# An antibody Fv against a CDGSH iron-binding domain

A tyrosine on a strand, flanked by nonpolar residues and charged loops, marked the binding site on the target, an iron-binding zinc finger CDGSH type domain-containing protein from unclassified Methanomicrobiales. All structures and effects below were computed, and none was confirmed by experiment.

Target sequence: MKIKSLPNGPNMLETEESLTLKTDAGEKPLKTPCYLCRCGHSKTKPLCDGSHLAAKFEAPAAEIVGGKKT

Starting Fv: VH: QVQLVQSGGEVKKPGASVKVSCKASGYLLVQYIISWVRQAPGQGLEWMGWIFQILRKTNYEQKFQGRVTMTTDTSTGTAYMELRSLTSDDTAVYYCARTIQIPGSDFYHNPMDVWGQGTTVTVSS VL: DIQLTQSPDSLAVSLGERATINCKSSQSLYDSKYKKNVLAWYQQKPGQPPKLLIYWASNRESGVPDRFSGSGSGTDFTLTISSLQAEDVAVYYCQQSYNGSSTFGGGTKVDIK

This is the structural model for those sequences.
């Protein structure tokens, strides 16, 4: 599993595993990669809706890579 | 069922512009690359370009550079393709298509899995 | 600019027989970073949008019958319909998206003999 924070944009979640979004409204599958809100302005949280563009959100790129703890 | 719904057919005069819309219910179009493909009567498929709004990226086929603009309205989740300076050679069915993103590839390597119903644009004097 | 040449332009095949469609690229479509050939195949019936059959040269899309298969690598690719059915009468297109820009082949019309 990998999370790549895009420069001035969302967190990209990439995995070969299937993803399920669970909310109070129910469950639905998510595609991978999917783009998660980082700016706090999305109207469809946790999913990015592009609001970071209008908000002129600024944040550095970063990457988090999952691994087995040894 | 996920489907892409496009705006209705249009008749235009040479020199005019057309703006075709493409909307999905049940998911956010901004999460995907949206490609635009046209097909002239009796002809094959012609790729026009794509938009990936999350990255603020567009990529247009050379012959349409300067004449085409692809956008997404984030408030409605609707994709648009505008083609300017129309000629009779632009008479075609215009399709939008969603690109599936598959892990282990670049975002633009992926195929077009869901297509709109097509929008017929006729350019005649 | 990557060009795709399909052959033949049309073919007629008896029901239950094998149909073979070729697509040749002006450049290799093999991406060494991801180890994938960036080529897809689509089926289009009259009055309908295209339907995805095969992606990355050989991966069958979900819901596509097993009689459809893709093969090849580099510059030479093949779509095979192992046992042609009446509903397979259509035009078939190959498509590449190797460098972010895309092109389609000219199409191959498949009919029943």

The antibody's heavy chain (HC) and light chain (LC) were each numbered sequentially, and residues without a chain label belong to the target.

## HC CDR1 and the surface around Tyr35

Engineered into the starting Fv, HC Gln31→Glu + Tyr32→Glu greatly loosened predicted binding. HC Gln31 had rested against Tyr35, hydrogen-bonding to the backbone of Tyr35 and Cys48 and, through its own backbone, to Lys31. HC Tyr32 had lain against Lys31. No reliable pose emerged, possibly because glutamate cannot donate hydrogen bonds as an amide does.

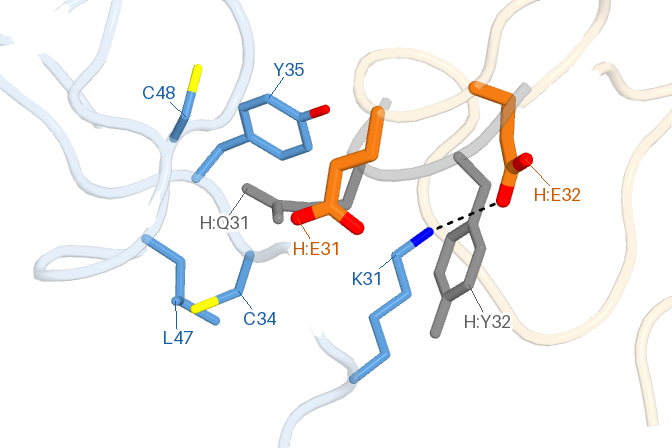
HC Gln31→Glu + Tyr32→Glu near Lys31, Tyr35 and Cys48, with old side chains gray, new ones orange and target residues blue. Here and below, any dashes link polar atoms that lie close in one sampled model; the text follows the consensus of the predictions, so the two can differ.

The next design, HC Val30→Ser + Arg56→His + Gln101→Leu, worsened predicted binding. HC Val30 had contacted Asp49, HC Arg56 had contacted Leu53, and HC Gln101 in CDR3 had met Pro33 while hydrogen-bonding to Lys31 and Tyr35. Leucine could not make those bonds, but the uncertain pose left the cause unresolved.

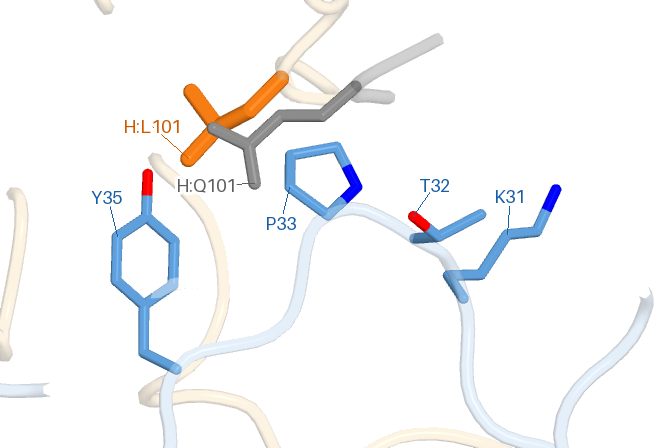
HC Gln101→Leu beside Lys31, Pro33 and Tyr35.

Following HC Gln31→Leu + Ile54→Phe, the Fv was expected to bind far less tightly. HC Ile54 in CDR2 had nestled against Pro10, Tyr35 and Cys48, with a backbone hydrogen bond to His52. The variant could not be placed with confidence. Crowding by the ring and loss of the amide were both plausible causes.

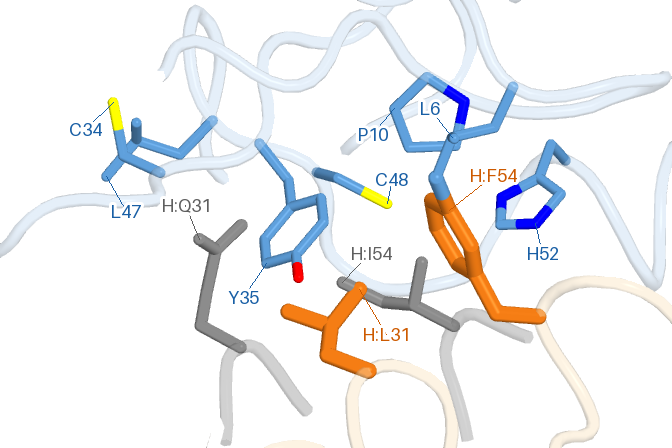
HC Ile54→Phe + Gln31→Leu near Pro10, Tyr35, Cys48 and His52.

Introduced into the parent sequence, HC Leu28→Ala + Ile102→Leu roughly preserved predicted binding. Alanine gave up the contacts of HC Leu28 with Thr44 and Leu47, while position 102, previously without a stable contact, now grazed Thr32. The lost packing was perhaps minor or offset, and the parent sequence was retained.

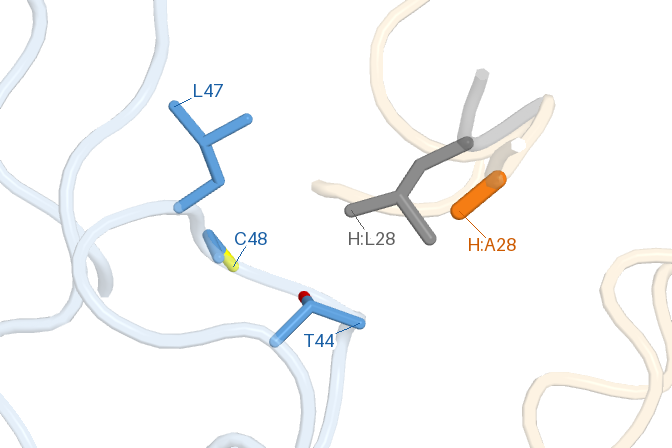
HC Leu28→Ala beside Thr44 and Leu47.

The pair HC Gln31→Arg + Arg56→Lys sharply worsened modelled binding and gave no dependable pose. Lysine kept the charge next to Leu53, whereas arginine put a long cation in place of the amide near Lys31. All the designs replacing HC Gln31 had fared very poorly, suggesting a need for its size and hydrogen bonding, although each carried another substitution.

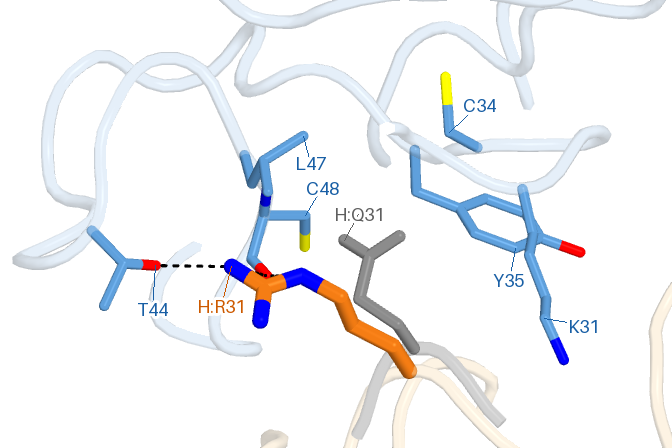
HC Gln31→Arg near Lys31, Tyr35 and Cys48.

## HC CDR3 and CDR2 from Pro33 to Pro10

With HC Gln101→Val alone, the Fv was predicted to bind less tightly. Its pose was uncertain, but valine lacks the amide that had bonded to Lys31 and Tyr35, a likely cost in this background.

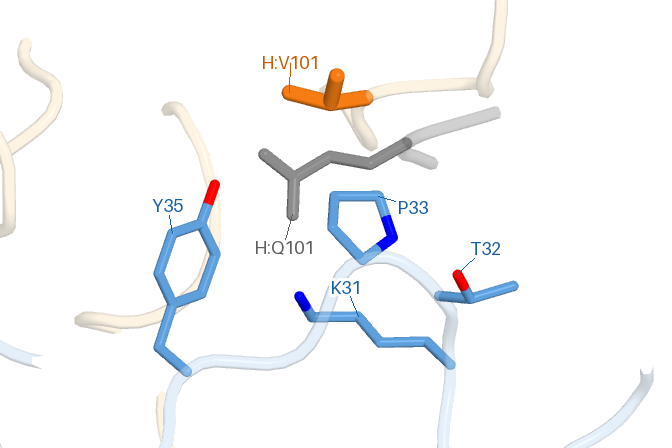
HC Gln101→Val beside Lys31, Pro33 and Tyr35.

Built into the parent sequence, HC Ile54→Leu + Ile100→Ala loosened predicted binding and left the pose unsettled. HC Ile100 had made no lasting target contact. Leucine's different branching may have fitted poorly against Pro10, Tyr35 and Cys48, or alanine may have removed support from CDR3.

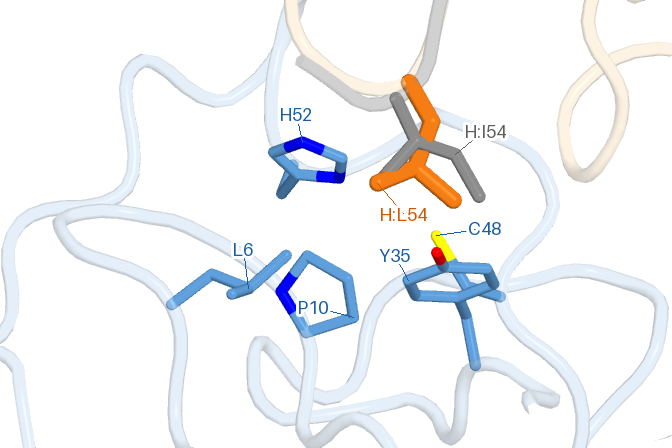
HC Ile54→Leu near Pro10, Tyr35 and Cys48.

The combination HC Ile33→Ala + Gln101→Val improved predicted binding and became the parent sequence. HC Val101 only brushed Thr32, Pro33 and Tyr35. HC Pro103 gained packing on Pro33, and HC Ile54 lost its bond to His52. Because the valine alone had been unfavorable, HC Ala33 made the difference, although neither residue at that position engaged the target. The smaller side chain may have let the loops settle differently.

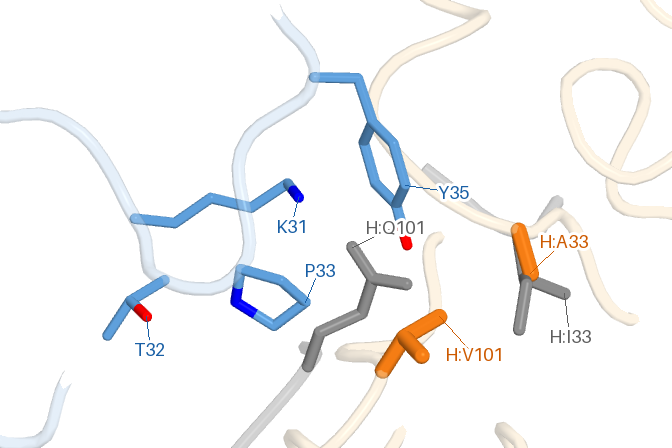
HC Gln101→Val + Ile33→Ala with Lys31, Thr32, Pro33 and Tyr35.

## The rim at Leu47, Leu53 and Glu14

After HC Leu28→His + Gln53→Pro + Gly104→Phe, the Fv was expected to bind less tightly. The original residues had met Thr44 and Leu47, Leu53, and Glu14, respectively, the last through a backbone hydrogen bond. No trustworthy pose was obtained. Adding proline and removing glycine could each have distorted a loop.

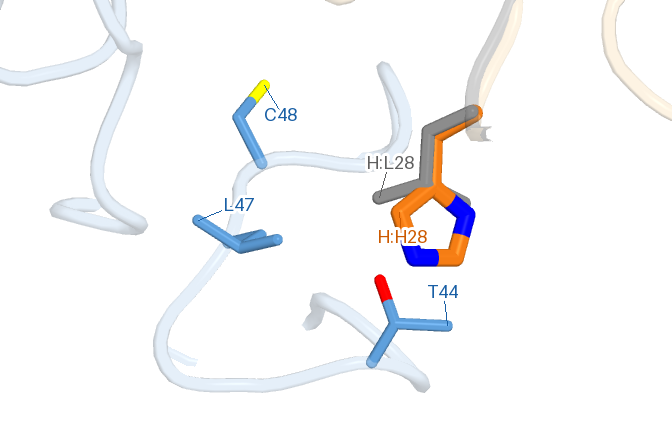
HC Leu28→His beside Thr44 and Leu47.

Engineered into the parent sequence, HC Leu28→Ile + Ile102→Tyr tightened predicted binding, and both were carried forward. HC Ile28 kept Thr44 and Leu47 and also reached Asp49. HC Tyr102 packed against Pro33, which isoleucine had only skimmed, while HC Pro103 lost that contact. Aromatic rings pair well with proline, but either substitution could have supplied the gain.

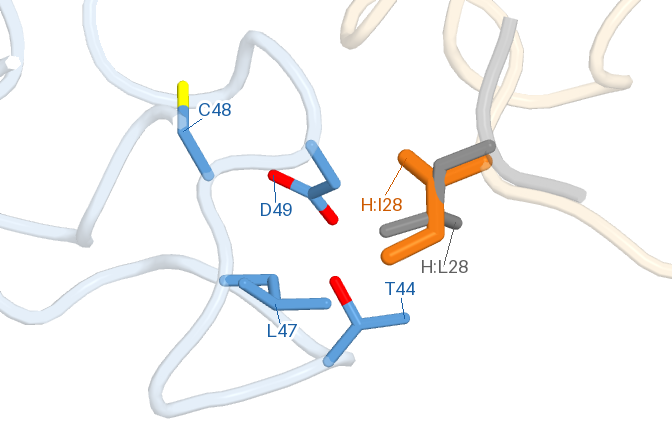
HC Leu28→Ile beside Thr44, Leu47 and Asp49.

The single substitution HC Gln53→Leu improved modelled binding and was retained. Both side chains contacted the target's helical Leu53, for which leucine was probably the better nonpolar partner. Elsewhere, Glu14 gained a salt bridge with LC Lys33 and a hydrogen bond with LC Tyr34, both in LC CDR1, so part of the benefit may have been indirect.

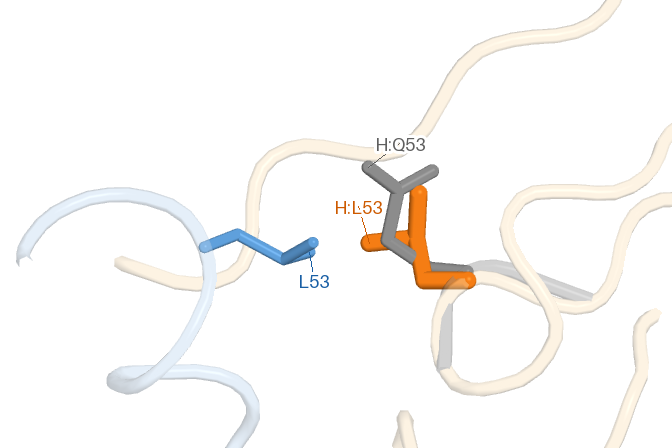
HC Gln53→Leu beside target Leu53.

Following HC Ile28→Leu + Leu55→Met + Val101→Gln, the Fv was predicted to bind much less tightly. HC Met55 lay against Leu6 and Tyr35, where leucine had just grazed Leu6. HC Arg56 gained packing on Asn8, and HC Gly104 bonded to Glu14. However, HC Leu28 missed Asp49, and HC Gln101 met Pro33 without recovering its former hydrogen bonds. HC Tyr102 left Pro33 and both LC bonds to Glu14 disappeared, losses that apparently outweighed the gains.

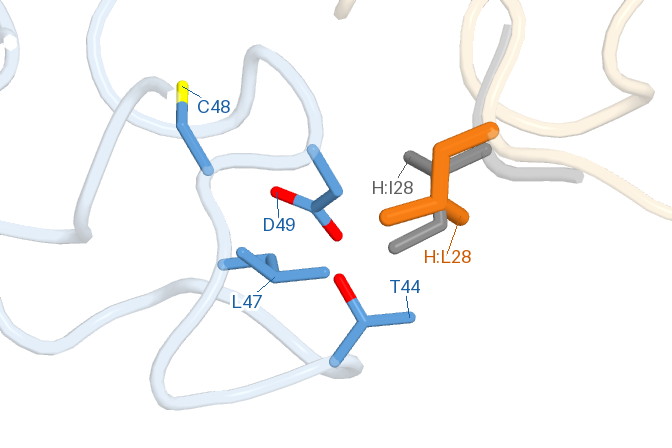
HC Ile28→Leu beside Thr44, Leu47 and Asp49.

## HC CDR2 and the CDR1 loops of both chains

Placed in the parent sequence, HC Ile54→Trp + LC Tyr34→Arg greatly loosened predicted binding, with no credible pose. The indole may have been too bulky for the space by Pro10, Tyr35 and Cys48. Arginine could in principle pair with Glu14, but it replaced a tyrosine that both packed against and hydrogen-bonded to that residue.

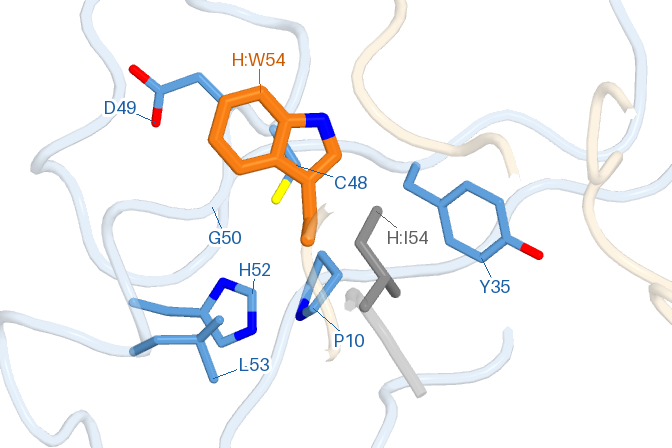
HC Ile54→Trp, laid onto the parent's pose, near Pro10, Tyr35 and Cys48.

The set HC Arg56→Leu + Thr58→Glu + Thr99→Gly improved predicted binding and became the parent sequence. HC Leu56 stayed against Leu53 but gave up arginine's hydrogen bond to the Asn8 backbone, and HC Leu55 settled onto Leu6. Positions 58 and 99 made no persistent target contact before or after. A more nonpolar surface facing Leu53 was a plausible explanation, though no substitution was isolated.

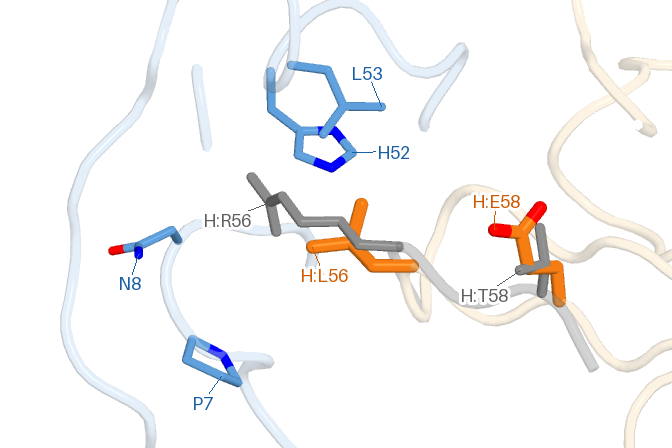
HC Arg56→Leu + Thr58→Glu with Asn8 and Leu53.

With HC Ile28→Val + Tyr32→Trp + LC Tyr34→Lys, the Fv was expected to bind less tightly. HC Val28 and HC Trp32 kept their predecessors' partners, and HC Gln31 gained contact with Leu47. LC Lys34, however, scarcely reached Glu14, and both the tyrosine's hydrogen bond and the LC Lys33 salt bridge were lost. This weaker hold on Glu14 probably contributed.

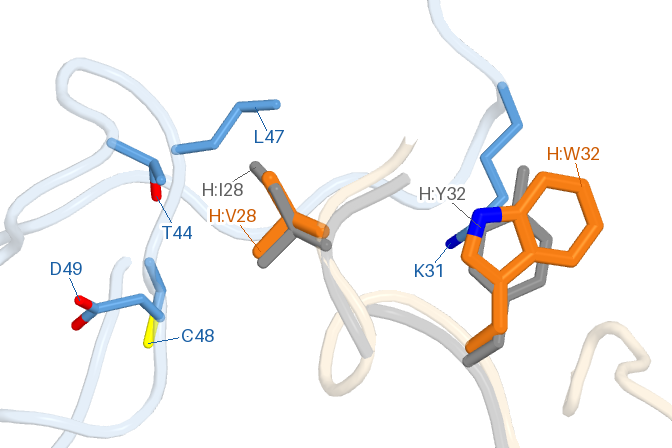
HC Ile28→Val + Tyr32→Trp with Lys31, Thr44, Leu47 and Asp49.

## What the predictions favored

The best design carried HC Leu28→Ile + Ile33→Ala + Gln53→Leu + Arg56→Leu + Thr58→Glu + Thr99→Gly + Gln101→Val + Ile102→Tyr. It had a confidently modelled interface and was predicted to bind far better than the starting Fv.

Final Fv: VH: QVQLVQSGGEVKKPGASVKVSCKASGYILVQYAISWVRQAPGQGLEWMGWIFLILLKENYEQKFQGRVTMTTDTSTGTAYMELRSLTSDDTAVYYCARGIVYPGSDFYHNPMDVWGQGTTVTVSS VL: DIQLTQSPDSLAVSLGERATINCKSSQSLYDSKYKKNVLAWYQQKPGQPPKLLIYWASNRESGVPDRFSGSGSGTDFTLTISSLQAEDVAVYYCQQSYNGSSTFGGGTKVDIK

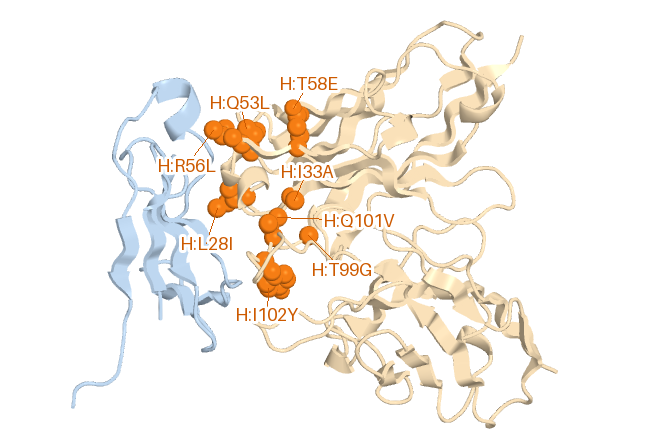
The final complex, with the target pale blue, the Fv pale orange and side chains differing from the start as orange spheres.

At the center, the predictions favored an amide at HC Gln31 for the backbone of Tyr35 and Cys48, and the compact, branched HC Ile54 against Pro10, Tyr35 and Cys48. HC Phe52 also packed against Tyr35 but was never varied. Around this core, they favored nonpolar packing: HC Ile28 at Thr44 and Leu47, HC Leu53 and HC Leu56 at the target's Leu53, HC Leu55 at Leu6, and HC Tyr102 and HC Pro103 at Pro33. Glu14 was best served by the cation of LC Lys33 together with the hydroxyl of LC Tyr34.

The predictions disfavored HC Val101 without HC Ala33. They also disfavored designs that replaced HC Gln31, reshaped or enlarged HC Ile54, or put a cation in place of LC Tyr34, although those substitutions were only examined alongside others.